A phenylalanine on a strand of cysteine-rich DPF motif domain-containing protein 1 marked the site studied here, among loops and helical turns bearing both nonpolar and polar side chains. The binder was an antibody Fv, and each step applied one or more changes to the best design so far. All structures and binding outcomes described here were computed, and none was measured.

Target: MEDRKNTEKTTFKCSLCDFTSRYDYYGRNPPFSKSIVLLEDAYLIQDPFSPTQSHLTIGSNCTLCSADVCVGQNCSIFYTKRFCIPCVKKNITEFPDEIKTELNKR

Starting design: VH: QVQLQESGPGLVKPSQTLSLTCSFSGFSPTEKMYNRGWIRQPSGKGLEWLAHINSGDRKDYNPSLKSRLTISKDTSKNQVSLKITSVTAADTAVYFCAHKRILEGGFGYWGQGTLVTVSS VL: DIQMTQSTSSLSASVGDRVTITCRASQSIVGLLNWYQQKPGKAVKLLIYYASKLYSGVPSRFSGSGSGTDYTLTISSLQQEDFATYFCQQDHFKAWTFGQGTKLEIK

Modelled complex:
Amino acid sequence: MEDRKNTEKTTFKCSLCDFTSRYDYYGRNPPFSKSIVLLEDAYLIQDPFSPTQSHLTIGSNCTLCSADVCVGQNCSIFYTKRFCIPCVKKNITEFPDEIKTELNKR
Amino acid sequence: QVQLQESGPGLVKPSQTLSLTCSFSGFSPTEKMYNRGWIRQPSGKGLEWLAHINSGDRKDYNPSLKSRLTISKDTSKNQVSLKITSVTAADTAVYFCAHKRILEGGFGYWGQGTLVTVSS
Amino acid sequence: DIQMTQSTSSLSASVGDRVTITCRASQSIVGLLNWYQQKPGKAVKLLIYYASKLYSGVPSRFSGSGSGTDYTLTISSLQQEDFATYFCQQDHFKAWTFGQGTKLEIK
């Protein structure tokens, strides 16, 4: 009963694509990596076989619209913080040329 | 030209709610990615960030004060407001509103500040 | 909360001097460090963001550097209008905390 509710609370789904994954942590200060502080709240999966407490970011919230977006190239881009691709395109003139070039590669 | 104008009560009695409003004008209509918020400075002390609200309605609060703070905006009036409940003498400060472009660090535009005194 | 420490509360300097103001964070802020200038009766001005990026309209005599926990603001040739209080501020950890300030006074 409790596990089913926790399972639903620990499932990440990207708002822009079909990506769905369980996650181990959401936030900036993961307890399993005390020396690492993330730049933004993110959905993380911890690698249990890592000798150095490594973690993988699978997604976060768009800085502008708060939508859950995965780290996939078609869904979001990182520039100081994570932005969903639709928000970057809507506001492209406010982004530096490096971001414009990156979007053109995708 | 860009202008930020704070408006506040000047004097508030302890236990009451402090309400502040800031009017923003002169910004380019093409500027769509910003945070607007409030920073305060008690007399002879440093600056303390309180809250900001972004152009997409995301709100962020200073965690130590979050239970007492409410930030809101009125897009039609280009205004941002802050309420602080249950004020004490510790809330006496100059209150600044500020505007930050999301892709820049820091607040690039600040108001002149408005003094609020909490006294019986 | 992340503590931002400006070890010097007051500096005396003369016009033309090279001035360095330091700021230390209690944890790494990954270069998300801003510098501000405050003068009595005037709006606060942003000088530097992301540790080293000069804000639009700020004179080139201002520069910033640093990484991790240690950051500096440098004024290469001090001008009369530069006498003010300077604050560092981190915007990596909520709450986005400020240093206590360094007052730059004329000698």

Residues are numbered sequentially along each chain, not by an antibody scheme, and binder residues are labelled VH or VL. In the starting model, VH M33 lay against target L64, F83, N91 and F95, and the backbones of VH K32 and M33 hydrogen-bonded to target E94. VH I102 and L103 also met target F83, while VH N54 hydrogen-bonded to the backbone of target T63. VL V30 and H92 rested on target L39.

## Step 1: VL H92F

VL H92F was predicted to do essentially nothing to binding. In CDR-L3, the histidine had contacted target L39 and made a backbone hydrogen bond to target R28. Phenylalanine kept that bond and leaned on target R28 and V37 instead, apparently an even exchange. Histidine was retained.

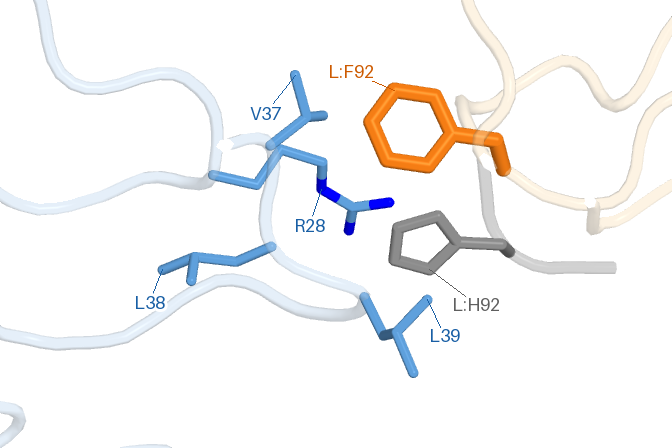
VL H92F, with the old side chain in gray, the new one in orange, and target R28, V37, L38 and L39 in blue. In every panel, a dashed line is a polar contact in that particular model; the discussion ignores those that don't recur across predictions.

## Step 2: VH R58Y

With VH R58Y, the modelled complex seemed more loosely bound, and the change was dropped. The CDR-H2 arginine had only grazed target C62, T63 and S66. The variant could not be placed reliably, so a poor fit of the rigid ring there remained a conjecture.

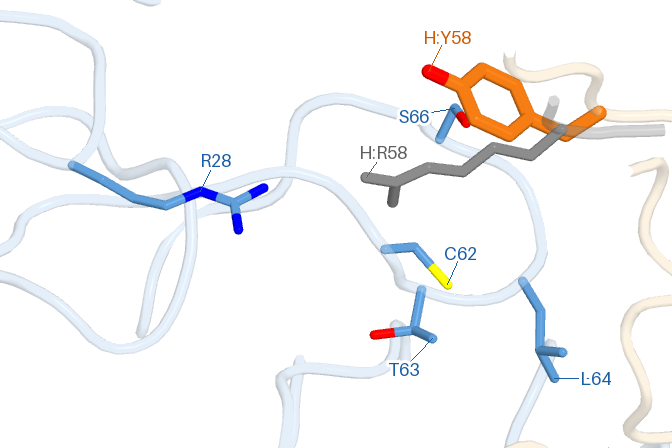
VH R58Y with target R28, C62, T63, L64 and S66.

## Step 3: VH I102L

When introduced into this binder, VH I102L had no appreciable effect on predicted binding. The CDR-H3 isoleucine had rested against target F83, whereas leucine met target L64. One nonpolar contact probably compensated for the other, and isoleucine stayed.

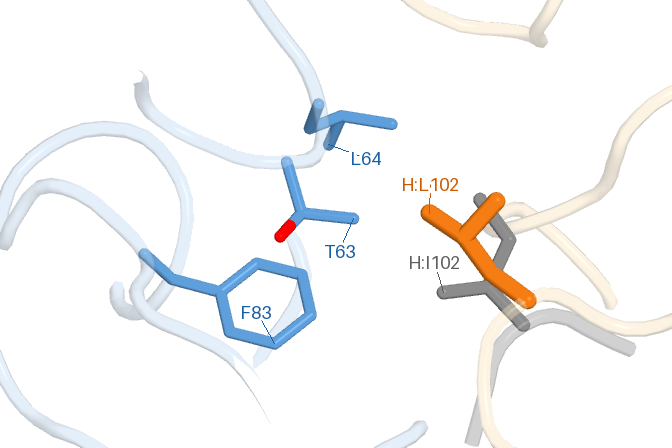
VH I102L with target T63, L64 and F83.

## Step 4: VL F93V

VL F93V appeared to leave computed affinity about where it was. The CDR-L3 phenylalanine had brushed target N29 and V37, and valine brushed only N29. The ring seemed to contribute little in this design, and the change was not adopted.

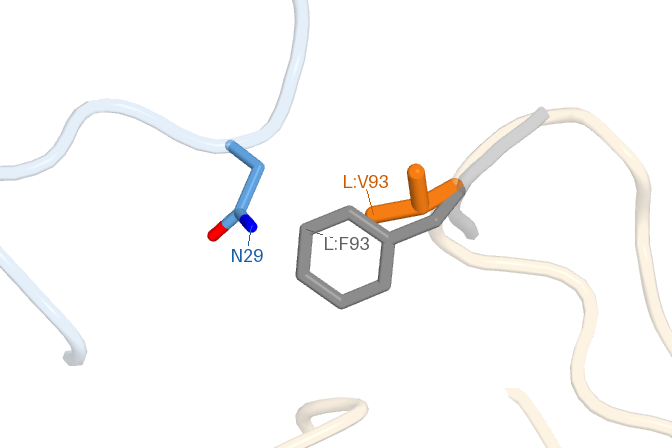
VL F93V with target N29, the old binder superimposed on the new pose.

## Step 5: VH L103V

Following VH L103V, predicted binding was reduced. Leucine in CDR-H3 had nestled against target Y79, F83 and F95, an aromatic group well suited to an aliphatic partner. No dependable pose emerged for the variant, but the shorter, beta-branched valine may have fallen short of those rings. Leucine was kept.

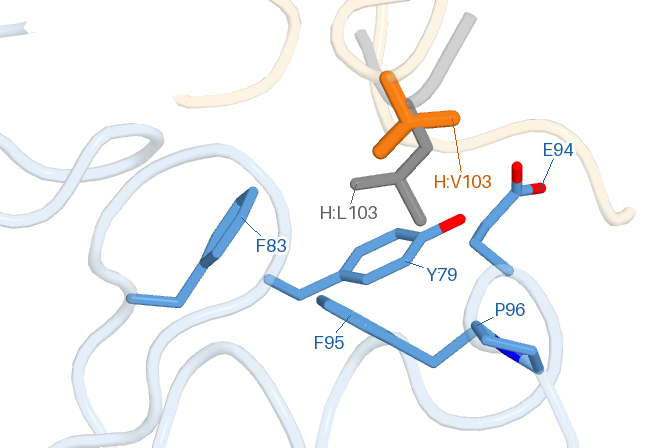
VH L103V with target Y79, F83, E94, F95 and P96.

## Step 6: VH L103N

The prediction for VH L103N was reduced binding, and it was set aside. Its contacts could not be assigned with confidence. Asparagine is close to leucine in size, but its amide would pay to shed water against target Y79, F83 and F95. Together with valine, it suggested that the position needed both reach and nonpolar character.

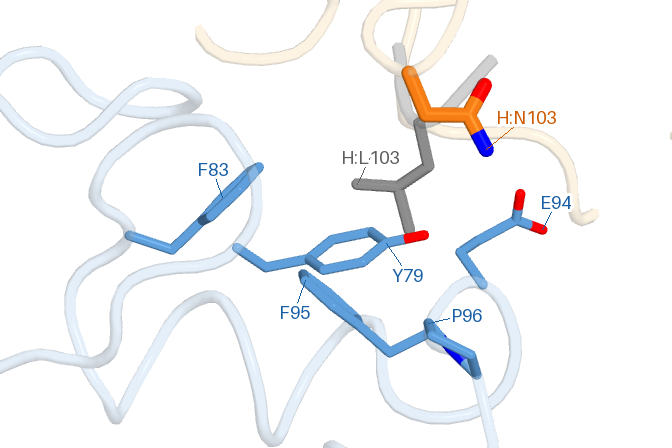
VH L103N with target Y79, F83, E94, F95 and P96.

## Step 7: VH I102F and VL Y50H

With VH I102F and VL Y50H together, the complex was predicted to be more loosely bound. VH I102 had contacted target F83, while VL Y50 in CDR-L2 had no consistent partner on the target. A ring at VH 102 might have crowded the interface, but the pose was uncertain and neither change was tested alone. Both were discarded.

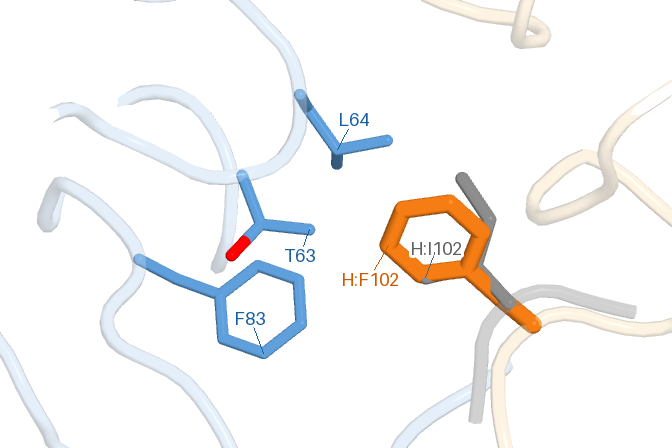
VH I102F with target T63, L64 and F83.

## Step 8: VH S55R

When introduced into CDR-H2, VH S55R had little effect on modelled binding. Serine had skimmed target L64, and arginine found no lasting contact. Nearby, VH R58 gained a hydrogen bond to the backbone of target T63, with no evident net benefit. Serine remained.

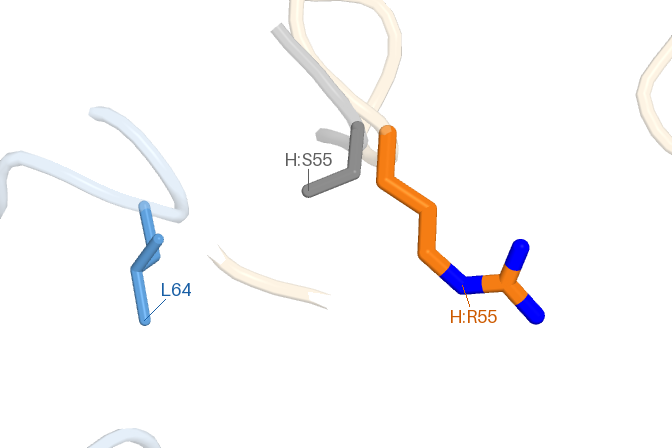
VH S55R with target L64.

## Step 9: VH R58V

VH R58V appeared to leave predicted affinity higher. In place of arginine's glancing contacts with target C62, T63 and S66, valine settled against target C65 and S66. A compact nonpolar group probably suited this surface better than either a long charged chain or a tyrosine ring. This variant became the best design so far.

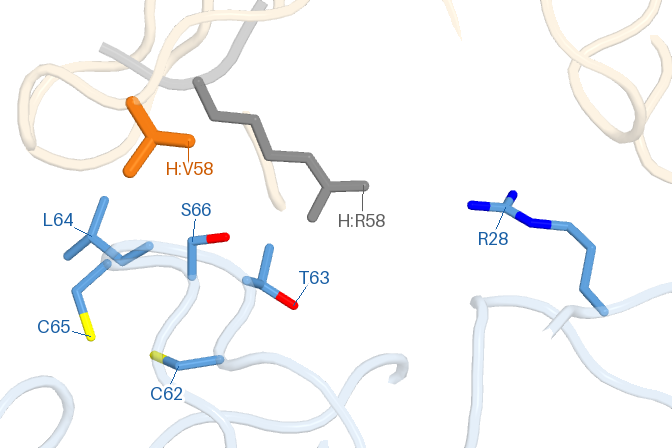
VH R58V with target C62, T63, L64, C65 and S66.

## Step 10: VH G56Y

Following VH G56Y, computed binding was enhanced. The CDR-H2 glycine had scarcely reached target L64. Tyrosine lay against target L64 and C87 and hydrogen-bonded to target N91, consistent with a ring that covers nonpolar surface and a hydroxyl that can pair with an amide. These gains apparently outweighed the loss of the bond from VH N54 to the backbone of target T63. The change was carried forward with VH R58V.

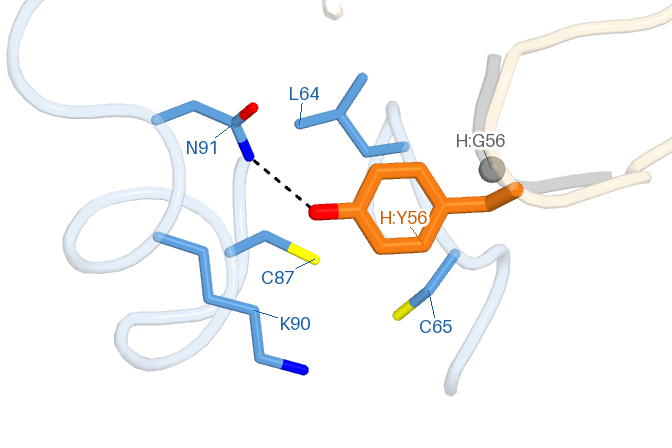
VH G56Y with target L64, C65, C87, K90 and N91.

## Step 11: VH M33Y and VL H92W

The pair VH M33Y and VL H92W was predicted to reduce binding greatly and was rejected. VH M33 in CDR-H1 had fitted among target L64, F83, N91, E94 and F95, with its backbone bonded to E94. VL H92 had contacted target R28 and made a backbone hydrogen bond to it. The variant gave no trustworthy pose, and although either larger side chain might have been hard to accommodate, their effects could not be separated.

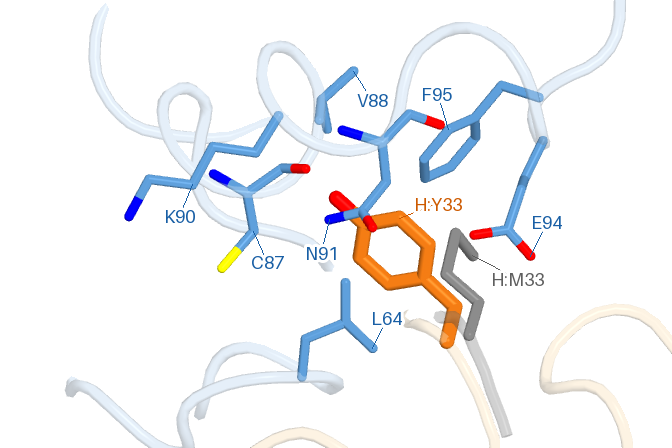
VH M33Y with target L64, C87, N91, E94 and F95, the variant superimposed on the earlier design's pose.

## Step 12: VL L32I

With VL L32I, the modelled complex seemed about as tightly bound. Leucine in CDR-L1 had sat against target L39, which isoleucine touched only lightly. Close contact there therefore seemed dispensable. The change was not kept.

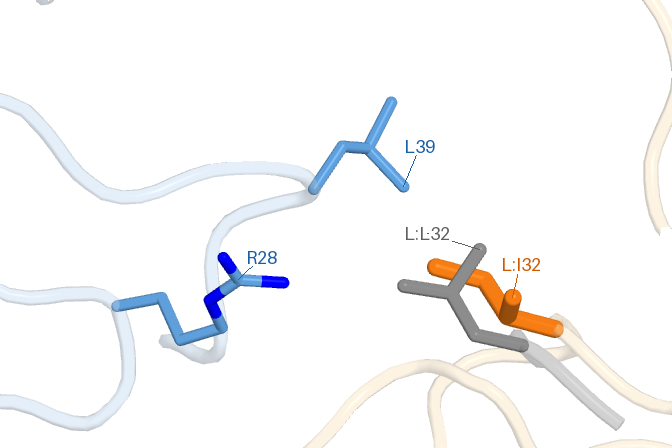
VL L32I with target R28 and L39.

## Step 13: VH M33S

When introduced into this binder, VH M33S severely impaired predicted binding, and methionine was retained. The variant's placement was unresolved, but a small polar serine presumably could not fill the space among target L64, F83, N91, E94 and F95. Since serine could in principle keep the backbone bond to target E94, this single change pointed to the methionine side chain as a major support.

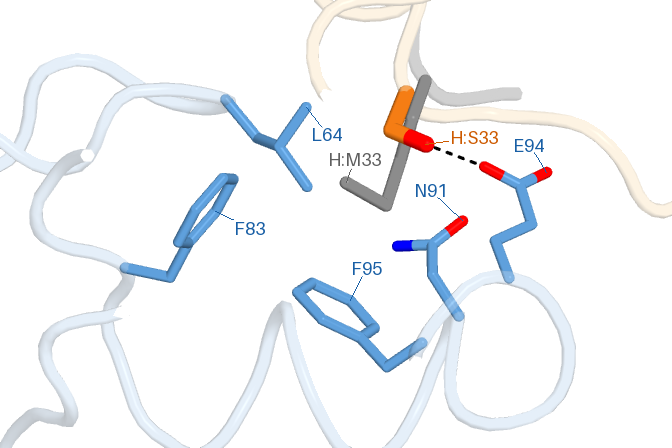
VH M33S with target L64, F83, N91, E94 and F95.

## Step 14: VH S28P and VL L32G

VH S28P with VL L32G appeared to leave expected affinity higher, and both entered the best design so far. Neither serine nor proline at VH 28 in CDR-H1 engaged the target steadily, and glycine at VL 32 gave up the contact with target L39. Elsewhere, VH L103 regained a contact with target F95, and VL F93 closed against target V37. Contacts at the changed positions did not explain the result. Proline may have stiffened its loop, or glycine may have let neighbouring loops settle, but neither could be credited individually.

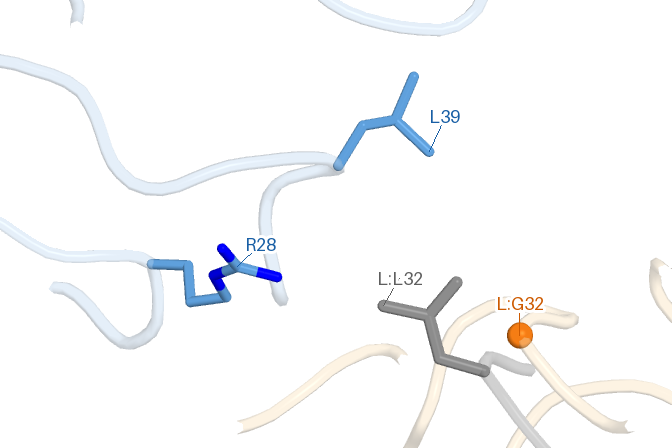
VL L32G with target R28 and L39.

## Step 15: VH M33F and VL F93Q

Following VH M33F and VL F93Q, predicted binding was sharply reduced, and neither change was kept. VH M33 had still occupied its place among target L64, F83, N91, E94 and F95, and VL F93 had come to rest on target R28, N29 and V37. No reliable pose was obtained. A rigid ring may have fitted poorly where flexible methionine had adapted, but the loss of the VL ring could also have contributed.

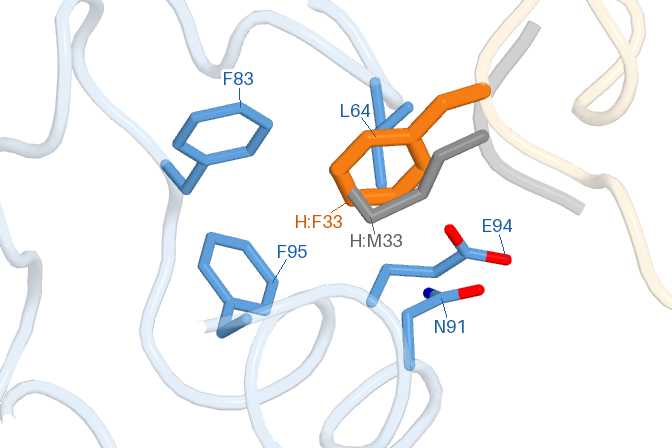
VH M33F with target L64, F83, N91, E94 and F95.

## The final design and the site's preferences

The best design overall was that of step 14, carrying VH S28P, G56Y and R58V and VL L32G. It was predicted to bind far better than the start, and its interface was modelled with moderate confidence.

Final design: VH: QVQLQESGPGLVKPSQTLSLTCSFSGFPPTEKMYNRGWIRQPSGKGLEWLAHINSYDVKDYNPSLKSRLTISKDTSKNQVSLKITSVTAADTAVYFCAHKRILEGGFGYWGQGTLVTVSS VL: DIQMTQSTSSLSASVGDRVTITCRASQSIVGGLNWYQQKPGKAVKLLIYYASKLYSGVPSRFSGSGSGTDYTLTISSLQQEDFATYFCQQDHFKAWTFGQGTKLEIK

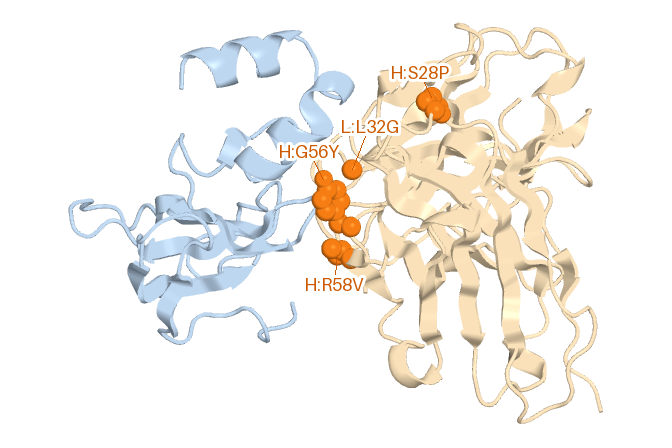
The whole final complex, with the target in pale blue, the binder in pale orange, and side chains that differ from the start as orange spheres.

The predictions favored nonpolar side chains of well-matched shape around target F83 and F95: flexible methionine at VH 33 and leucine at VH 103, with isoleucine or leucine alongside at VH 102. In CDR-H2, they favored tyrosine at VH 56, spanning target L64, C87 and N91, and compact valine at VH 58 against target C65 and S66. Proline at VH 28 and glycine at VL 32 were supported only as a pair.

Hydrogen bonds bordered this core in the final model, joining the VH K32 and M33 backbones to target E94, VH N54 to the backbone of target L64, VL Q27 to target N29, and VL H92 to target R28 and the L38 backbone. VH E31 lay near the like-charged target E94, a possible liability that went untested. In the starting design, VL 92 tolerated phenylalanine and VL 93 valine.

The predictions argued against a shorter or polar residue at VH 103, tyrosine at VH 58, and VH I102F combined with VL Y50H. Above all, they disfavored replacing VH M33, since every variant lacking it fared far worse, although only serine was tested alone.